User: The target is UPF0235 protein A3B60_02990, from a candidate bacterial phylum: MNKDKYLRIKVIPKAEKNCISEIIEDEEGQTIKIRIKAPPEKGKANKELIKFLSNEFSLPKQNIEIISGKTSQLKLLKITWD

The starting binder is this nanobody: ELQLVESGGGLVQAGGSLTVSCAASGFTISNYIMGWSRQAPGKERELVAGISRDGSPFYADTVKGRFTISRDNAKNTLYLQMNSLKPEDTAMYYCARIRFSGDYGLLPDYWGQGTQVTVSG

Co-folded model of the target and the binder:
Amino acid sequence: MNKDKYLRIKVIPKAEKNCISEIIEDEEGQTIKIRIKAPPEKGKANKELIKFLSNEFSLPKQNIEIISGKTSQLKLLKITWD
Amino acid sequence: ELQLVESGGGLVQAGGSLTVSCAASGFTISNYIMGWSRQAPGKERELVAGISRDGSPFYADTVKGRFTISRDNAKNTLYLQMNSLKPEDTAMYYCARIRFSGDYGLLPDYWGQGTQVTVSG
Repeated sequence: MNKDKYLRIKVIPKAEKNCISEIIEDEEGQTIKIRIKAPPEKGKANKELIKFLSNEFSLPKQNIEIISGKTSQLKLLKITWD
Repeated sequence: ELQLVESGGGLVQAGGSLTVSCAASGFTISNYIMGWSRQAPGKERELVAGISRDGSPFYADTVKGRFTISRDNAKNTLYLQMNSLKPEDTAMYYCARIRFSGDYGLLPDYWGQGTQVTVSG
């Protein structure tokens, strides 16, 4: 059984708070827009995104991996479940 | 026993409004991301609105500006107020507890039996 799950996320950095702000459904699937309270530079937004998702879904941070788009607003994340 | 019970569906004219509700038991809704999914005939179930643990709402682009999700933590109850309804909003509406389920996206890990909303005209 495949326990890996994938999430397409568009990150909006420099936000006042971390939150999910919108869900976009198109032919390629669901994209989740997330506002992140961190600047985009030097992986700060990426680190904050992982922290936010870890807390929101009660998952260890090591179970959340950005596999595409580390320097882009549009990211593909791999989520590993036990 | 974990239970989500939807109510408040019905028949409404296009342009009208309707509020559906979901009574939860067996868990505290403010500890989870909660949401509303809908399934129209011949279509896959889609998440249309969610509310994060801190009460921040989020919406699908197809309903943004028309639907409002809210919760009453004292009653452990979730609400969806639907305004400016269109025939395309006709669907079975399901209350859901949301997490990463399935292969892609935000999907429910628990949901109720649903309440039918039918928009005519």

Where do they meet?

Model: The binder's CDR2 and CDR3 loops make most of the contacts, at a site spanning the target's strands and a helix bearing Asn55, Glu56 and Phe57. All structures and binding effects here are inferred by computation rather than observed. Numbering is sequential along each chain and follows no antibody scheme.

User: Binder Ser52, in CDR2, hydrogen-bonds to target Glu56. Tighter or looser binding after S52L?

Model: Looser, by prediction, and the variant has no reliable modelled position on the target. Leucine lacks the hydroxyl for that bond and may also be too bulky.

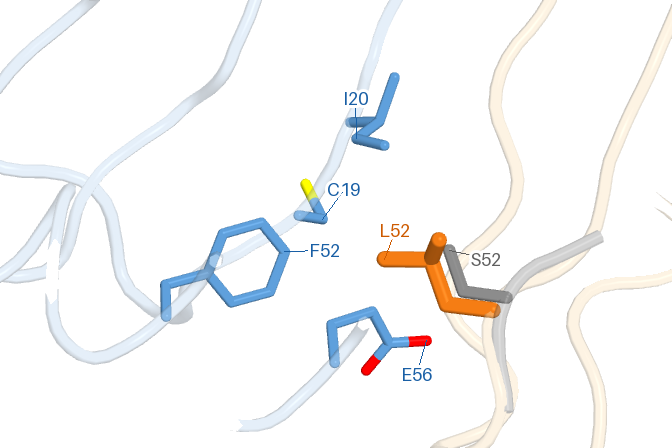
S52L near target Ile20, Phe52 and Glu56, with the old side chain gray, the new one orange and target residues blue. In every panel, a dashed line is a polar contact in that particular model; the text counts only contacts that most of the models share.

User: Binder Arg53 hydrogen-bonds to the target's Ser58 and Asn55 backbone. Which direction does binding move with R53G?

Model: Downward, in the prediction. The new contacts are uncertain, but glycine has no side chain to reach the helix, which probably matters.

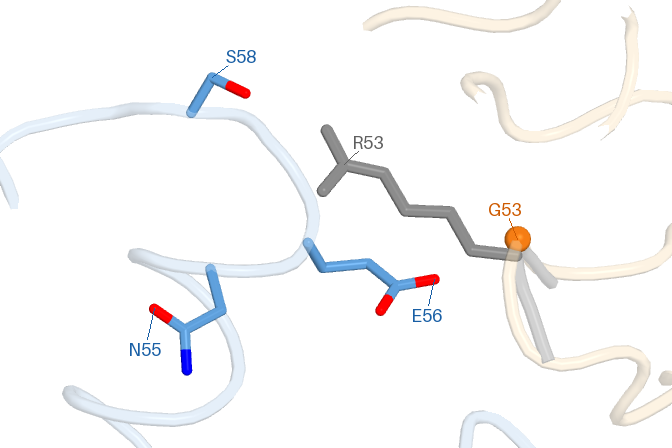
R53G beside target Asn55, Glu56 and Ser58.

User: Binder Ile98, in CDR3, has no lasting target contact. Does I98V make this a weaker binder?

Model: No, predicted binding is about the same. Valine makes no consistent contact either, so the lost carbon seems to matter little. The start remains the best design so far.

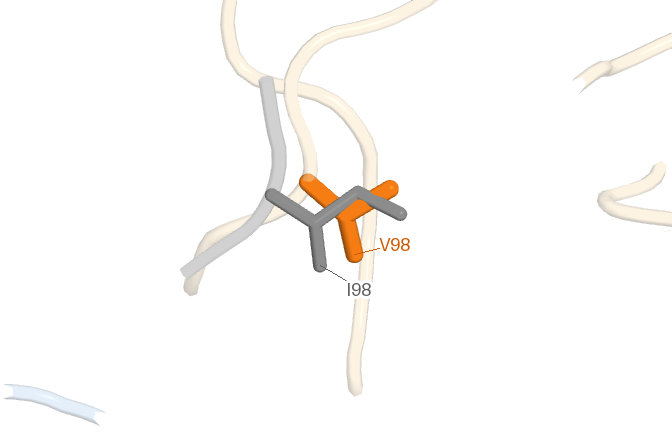
I98V, with no target residue near enough to draw.

User: In CDR1, binder Ile33 rests against target Glu56 and Phe57. In CDR3, Tyr104 meets target Tyr6, while Leu106 touches target Ile32 and Phe57 and bonds through its backbone to Gln30. Tighter or looser after I33N, Y104V and L106F?

Model: Looser is the prediction, with no dependable arrangement of the complex. Polar asparagine or bulkier phenylalanine may disturb the packing around target Phe57, but the three effects cannot be separated.

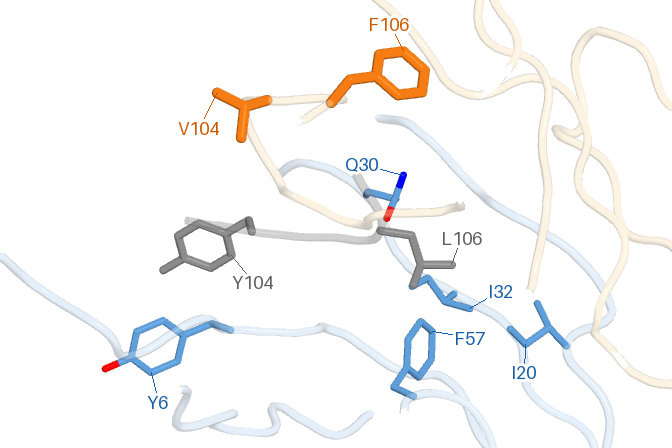
L106F and Y104V, overlaid on the earlier pose, with target Tyr6, Gln30, Ile32 and Phe57.

User: Binder Phe58, in CDR2, lies against target Ile20, Ser21 and Ile23. Which way does binding move with F58T?

Model: Downward, as computed, and the docking is uncertain. Threonine is probably too small and polar to cover the two isoleucines as the ring does.

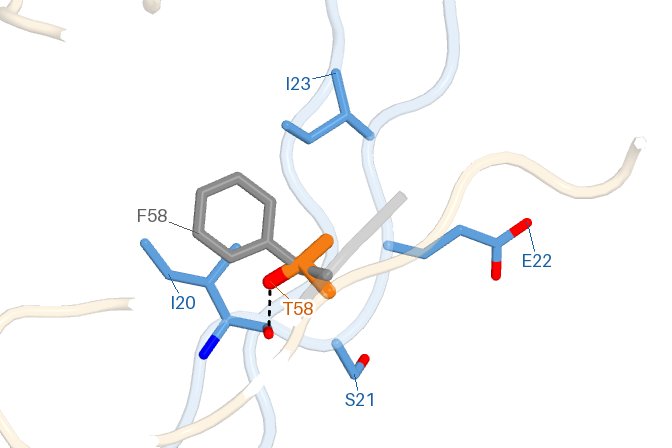
F58T beside target Ile20, Ser21 and Ile23.

User: Does R53Q, replacing the binder arginine that bonds to target Asn55 and Ser58, weaken binding?

Model: Yes, predicted binding is weaker, with no trustworthy placement. Glutamine can form hydrogen bonds, so arginine's reach or positive charge may be what counts.

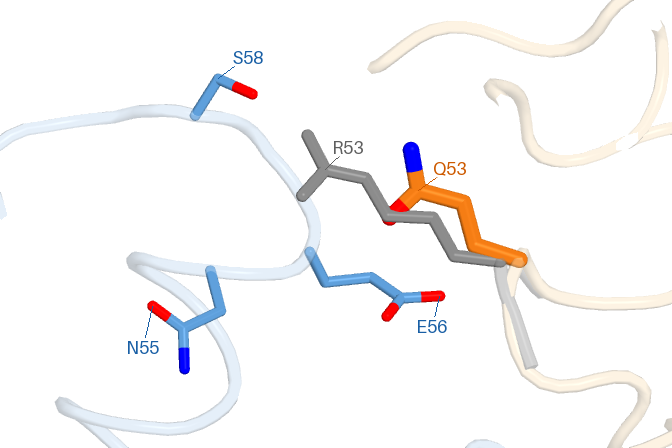
R53Q near target Asn55, Glu56 and Ser58.

User: Binder Asp54, in CDR2, forms a salt bridge with target Lys17. Tighter or looser after D54E?

Model: Looser, the modelling says, and the new contacts are unresolved. The charge is retained, so the longer side chain may put it in a less useful place.

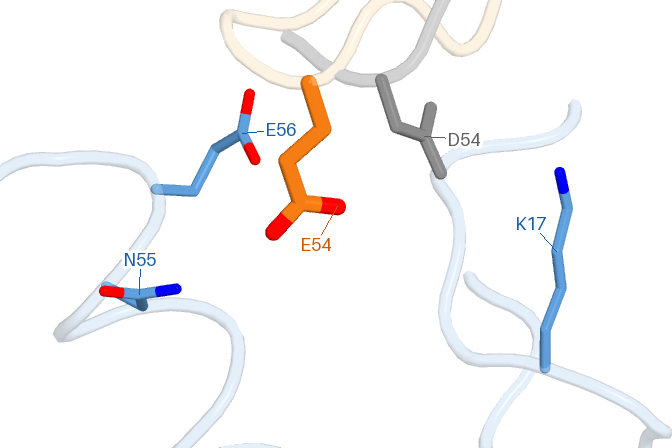
D54E with target Lys17, Asn55 and Glu56.

User: In the binder's CDR3, Ile98 has no regular partner, Phe100 sits against target Leu7, Phe57, Ile79 and Trp81, and the Gly102 backbone bonds to target Lys5. Which direction does binding move with I98P, F100L and G102P?

Model: Upward, by prediction, making this the best design so far. Leu100 nestles among target Leu7, Leu53, Phe57 and Ile79, with a backbone hydrogen bond to Trp81. Binder Pro98 grazes target Phe57, and Pro102 brushes target Lys5, Tyr6, Leu7 and Ile79. The binder loses Arg53's bond to target Ser58, along with the contacts of Asp103 and Tyr104 with target Tyr6.

Leucine may fit the hydrophobic patch better, and prolines may stiffen the loop, but no single substitution can take the credit. All three carry forward.

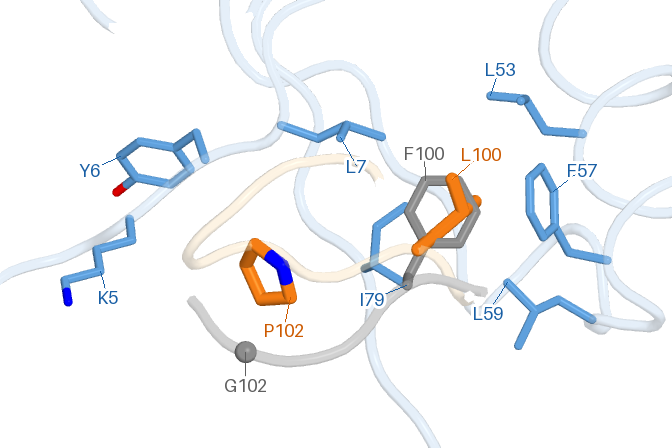
F100L and G102P among target Lys5, Leu7, Leu53, Phe57 and Ile79.

User: Binder Ile33 now rests on target Phe57. Does I33V make this a weaker binder?

Model: No, a stronger one in the prediction, and the substitution is kept. Valine contacts both target Glu56 and Phe57, suggesting that a shorter hydrophobic side chain settles more easily against the helix.

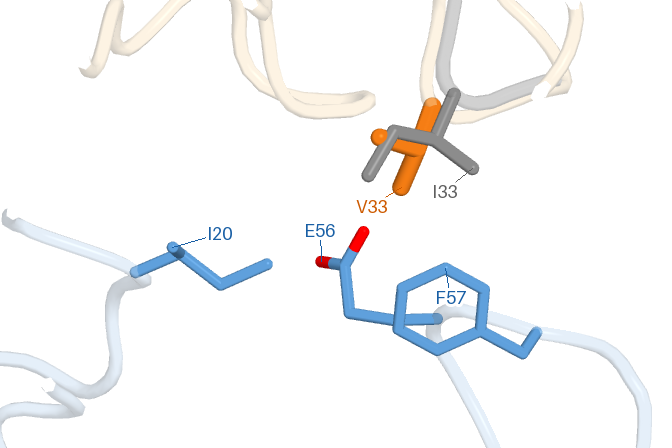
I33V near target Ile20, Glu56 and Phe57.

User: Binder Gly105, in CDR3, skims target Leu7, Gln30 and Ile32. Tighter or looser after G105V?

Model: Looser than the best design so far, as computed. Valine finds no stable contact, and target Gln30 bonds to the backbone of binder Leu47 instead of Leu106. The loop may need glycine's small size or backbone freedom.

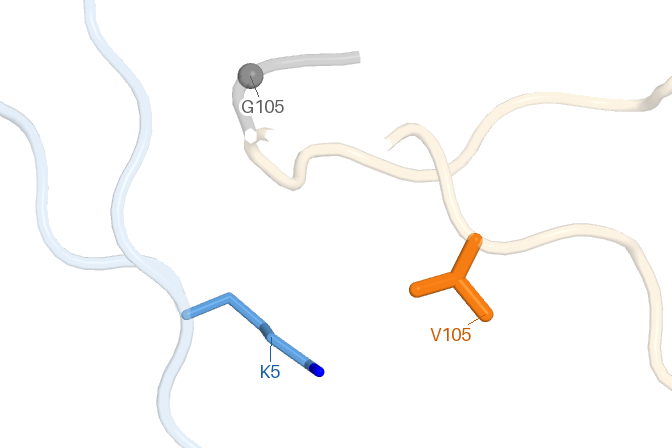
G105V near target Lys5, with the old binder overlaid on the new pose.

User: Binder Tyr59 pairs backbone to backbone with target Ile23. Leu100 contacts target Leu7, Leu53, Phe57 and Ile79, and Ser101 grazes target Leu7 and Trp81. Which way does binding move with Y59I, L100V and S101F?

Model: Downward, in the prediction, and the binder shifts. Ile59 keeps the backbone bond, Val100 touches target Leu7, Ile79 and Trp81, and Phe101 meets target Phe57. Binder Leu47, Ala60 and Arg99 gain contacts, but Leu106 loses target Gln30, Ile32 and Phe57. Displaced CDR3 packing plausibly outweighs the gains, though the responsible substitution is unclear.

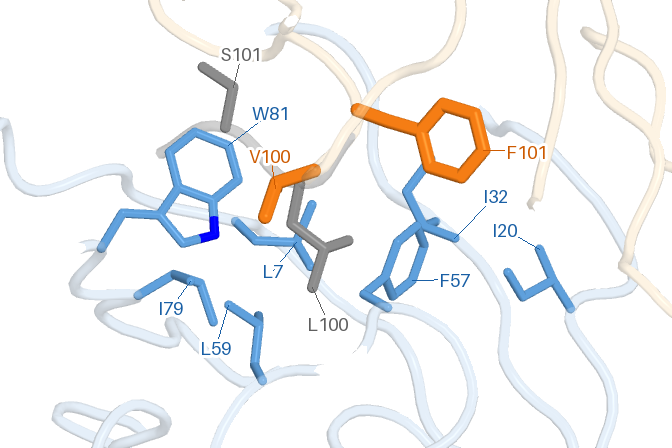
L100V and S101F with target Leu7, Phe57, Ile79 and Trp81.

User: Binder Ser52 now only brushes target Ile20 and Glu56. Does S52K weaken binding?

Model: Yes, predicted binding is far weaker, with no credible docking. Lysine could in principle pair with the glutamate, but this result and leucine's suggest there is little room here.

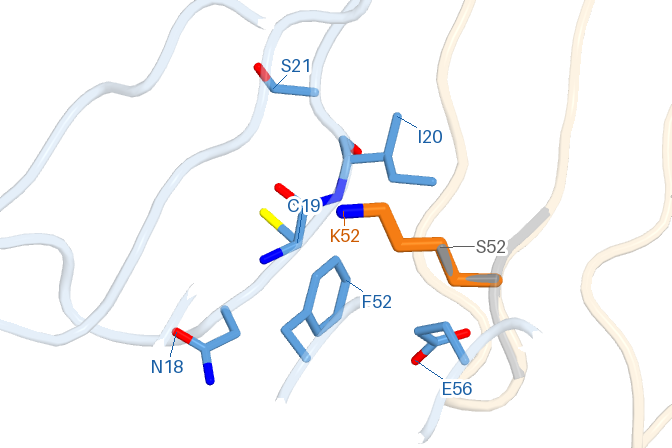
S52K, overlaid on the earlier pose, near target Ile20, Phe52 and Glu56.

User: Binder Val33 touches target Glu56 and Phe57, Arg53 bonds to target Asn55 and leans on Glu56, and Gly105 skims target Leu7, Gln30 and Ile32. Tighter or looser after V33I, R53S and G105P?

Model: Much looser, by prediction, leaving the contacts undefined. The variant reverses a favorable substitution, removes a long positive side chain and constrains a glycine position. Each could contribute.

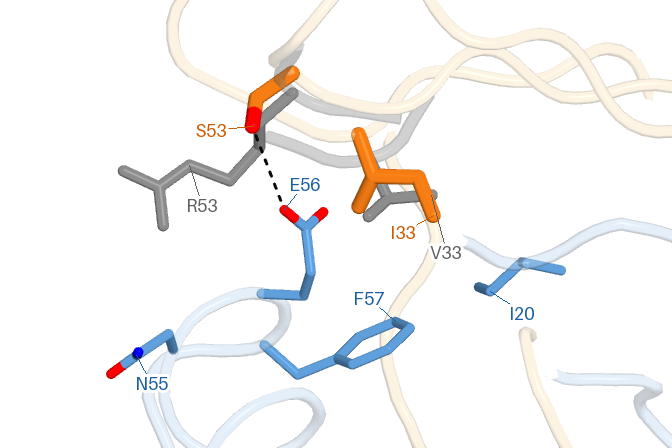
V33I and R53S beside target Asn55, Glu56 and Phe57.

User: Binder Arg53 and Gly105 have those same contacts, while Pro102 lies against target Lys5, Ile79 and Trp81 and shares a backbone bond with Tyr6. Which direction does binding move with R53Y, P102V and G105S?

Model: Sharply downward, as modelled. With no reliable complex, contacts cannot explain the drop. Lost charge in CDR2 and an altered CDR3 shape are both possible causes.

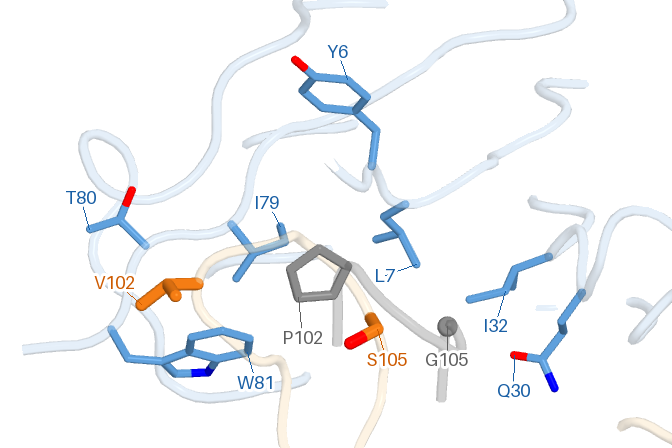
P102V and G105S, overlaid on the earlier pose, with target Tyr6, Leu7, Gln30 and Ile79.

User: Binder Leu100 sits among target Leu7, Leu53, Phe57 and Ile79. Does L100Y make this a weaker binder?

Model: Yes, far weaker in the prediction. Tyrosine holds no persistent contact, and binder Leu106 loses its bond to target Gln30, although binder Leu47, Ala60 and Arg99 gain contacts. The nonpolar patch probably cannot accommodate a large ring tipped with a hydroxyl.

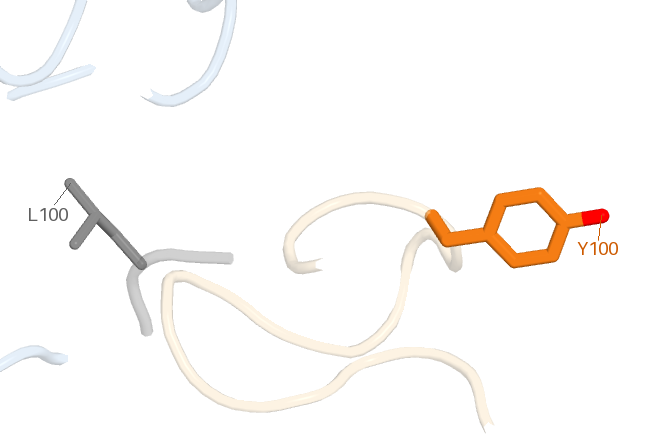
L100Y, with the old binder overlaid on the new pose and no target residue near enough to draw.

User: Binder Arg53 bonds to the target's Asn55 backbone and rests on Glu56. Tighter or looser after R53K?

Model: Neither, really, as computed, so arginine stays. Lysine preserves both contacts and adds a backbone hydrogen bond to target Glu56. Set beside glycine and glutamine, it suggests that a long, positive side chain is what matters.

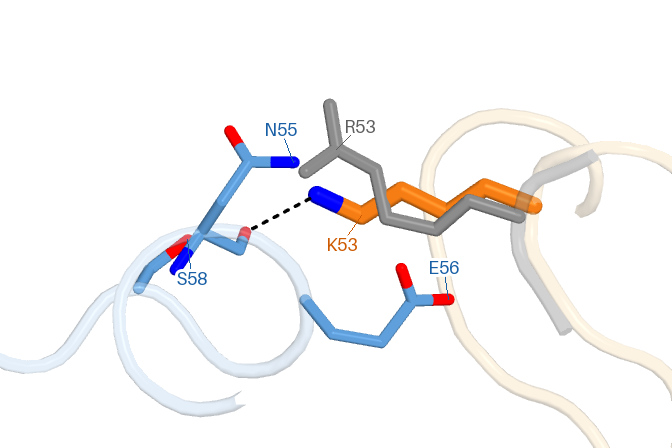
R53K beside target Asn55, Glu56 and Ser58.

User: Binder Arg99 grazes target Phe57 and Trp81, Pro102 contacts target Lys5, Tyr6, Ile79 and Trp81, and Asp103 lies against target Lys5. Which way does binding move with R99L, P102G and D103W?

Model: Downward, by prediction, with the binder repositioned. Leu99 only brushes target Leu7, Trp103 skims target Lys5, and Gly102 has no lasting partner. Binder Val33, Leu47 and Ala60 gain contacts, while Ser56, Leu100 and Leu106 lose target Lys17, Leu53 and Gln30, respectively. A floppier loop or the loss of negative charge near target Lys5 may contribute.

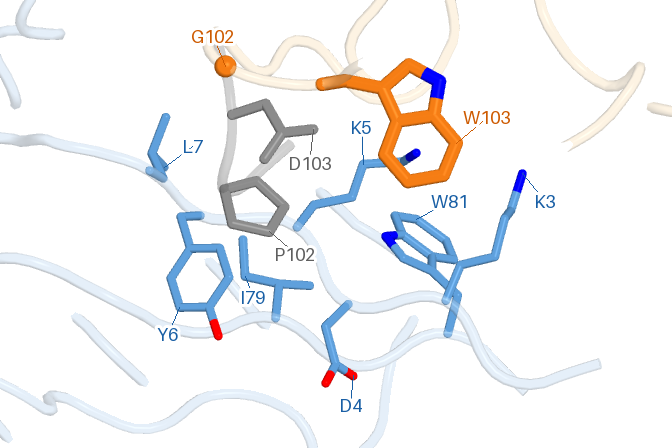
D103W and P102G near target Lys5, Tyr6, Ile79 and Trp81.

User: Binder Ser56 hydrogen-bonds to target Lys17, while Leu100 and Pro102 cover the patch around target Ile79. Do S56W, L100A and P102K weaken binding?

Model: Yes, weaker binding is expected. Trp56 merely grazes target Lys17 and Ile20, Ala100 touches target Lys5 and Ile79, and Lys102 brushes target Lys5 and Tyr6. Target Gln30 again switches from binder Leu106 to Leu47. Reduced hydrophobic cover and the missing serine bond may share the blame.

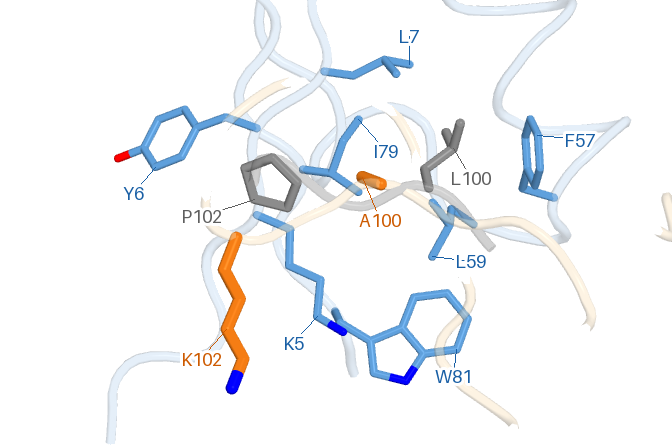
L100A and P102K with target Lys5, Tyr6, Leu7, Phe57 and Ile79.

User: Binder Pro98 lightly contacts target Phe57. Tighter or looser after P98V?

Model: Tighter, by prediction, so this becomes the best design so far. Valine also just grazes target Phe57, while binder Leu106 gains target Ile20 and Leu100 loses target Leu53. The benefit is probably indirect. Since valine and isoleucine are about equal in the starting design, it may come from releasing proline's backbone constraint.

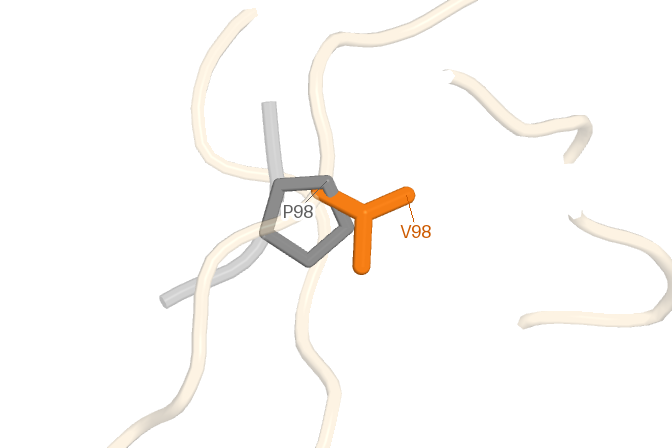
P98V, with no target residue close enough to show.

User: Which design is best overall?

Model: The one carrying I33V, I98V, F100L and G102P relative to the start: ELQLVESGGGLVQAGGSLTVSCAASGFTISNYVMGWSRQAPGKERELVAGISRDGSPFYADTVKGRFTISRDNAKNTLYLQMNSLKPEDTAMYYCARVRLSPDYGLLPDYWGQGTQVTVSG

It is predicted to bind far better than the start, with moderate confidence in the modelled interface.

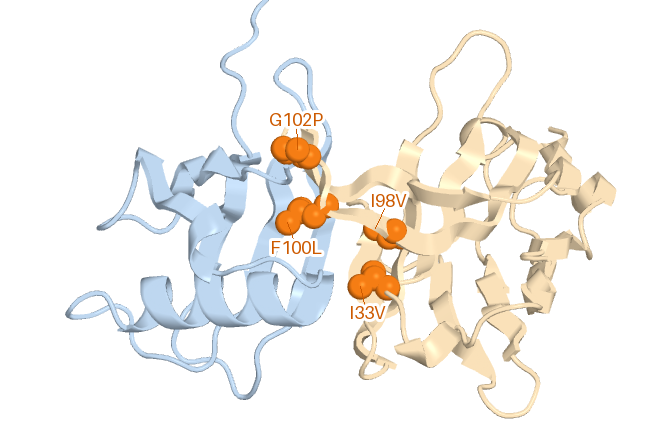
The final complex, with the target pale blue, the binder pale orange and side chains that differ from the start as orange spheres.

User: What does this target want from a binder?

Model: The predictions favor modestly sized aliphatic side chains around target Phe57, supplied by binder Val33, Leu100 and Leu106. They also favor Val98, Pro102 and Gly105, probably for CDR3's shape, although the benefits of Leu100 and Pro102 are never separated.

In the binder's CDR2, they favor small Ser52, a long positive residue at 53 against the helix, Asp54 and Ser56 facing target Lys17, and Phe58 covering target Ile20 and Ile23. Binder Tyr59 adds a backbone bond to target Ile23, and Lys64 a salt bridge to target Glu22.

They argue against bulk at binder position 52, a neutral residue at 53, a longer acid at 54, threonine at 58, proline at 98 and valine at 105. Among single substitutions, lysine at 52 and tyrosine at 100 carry the largest predicted penalties.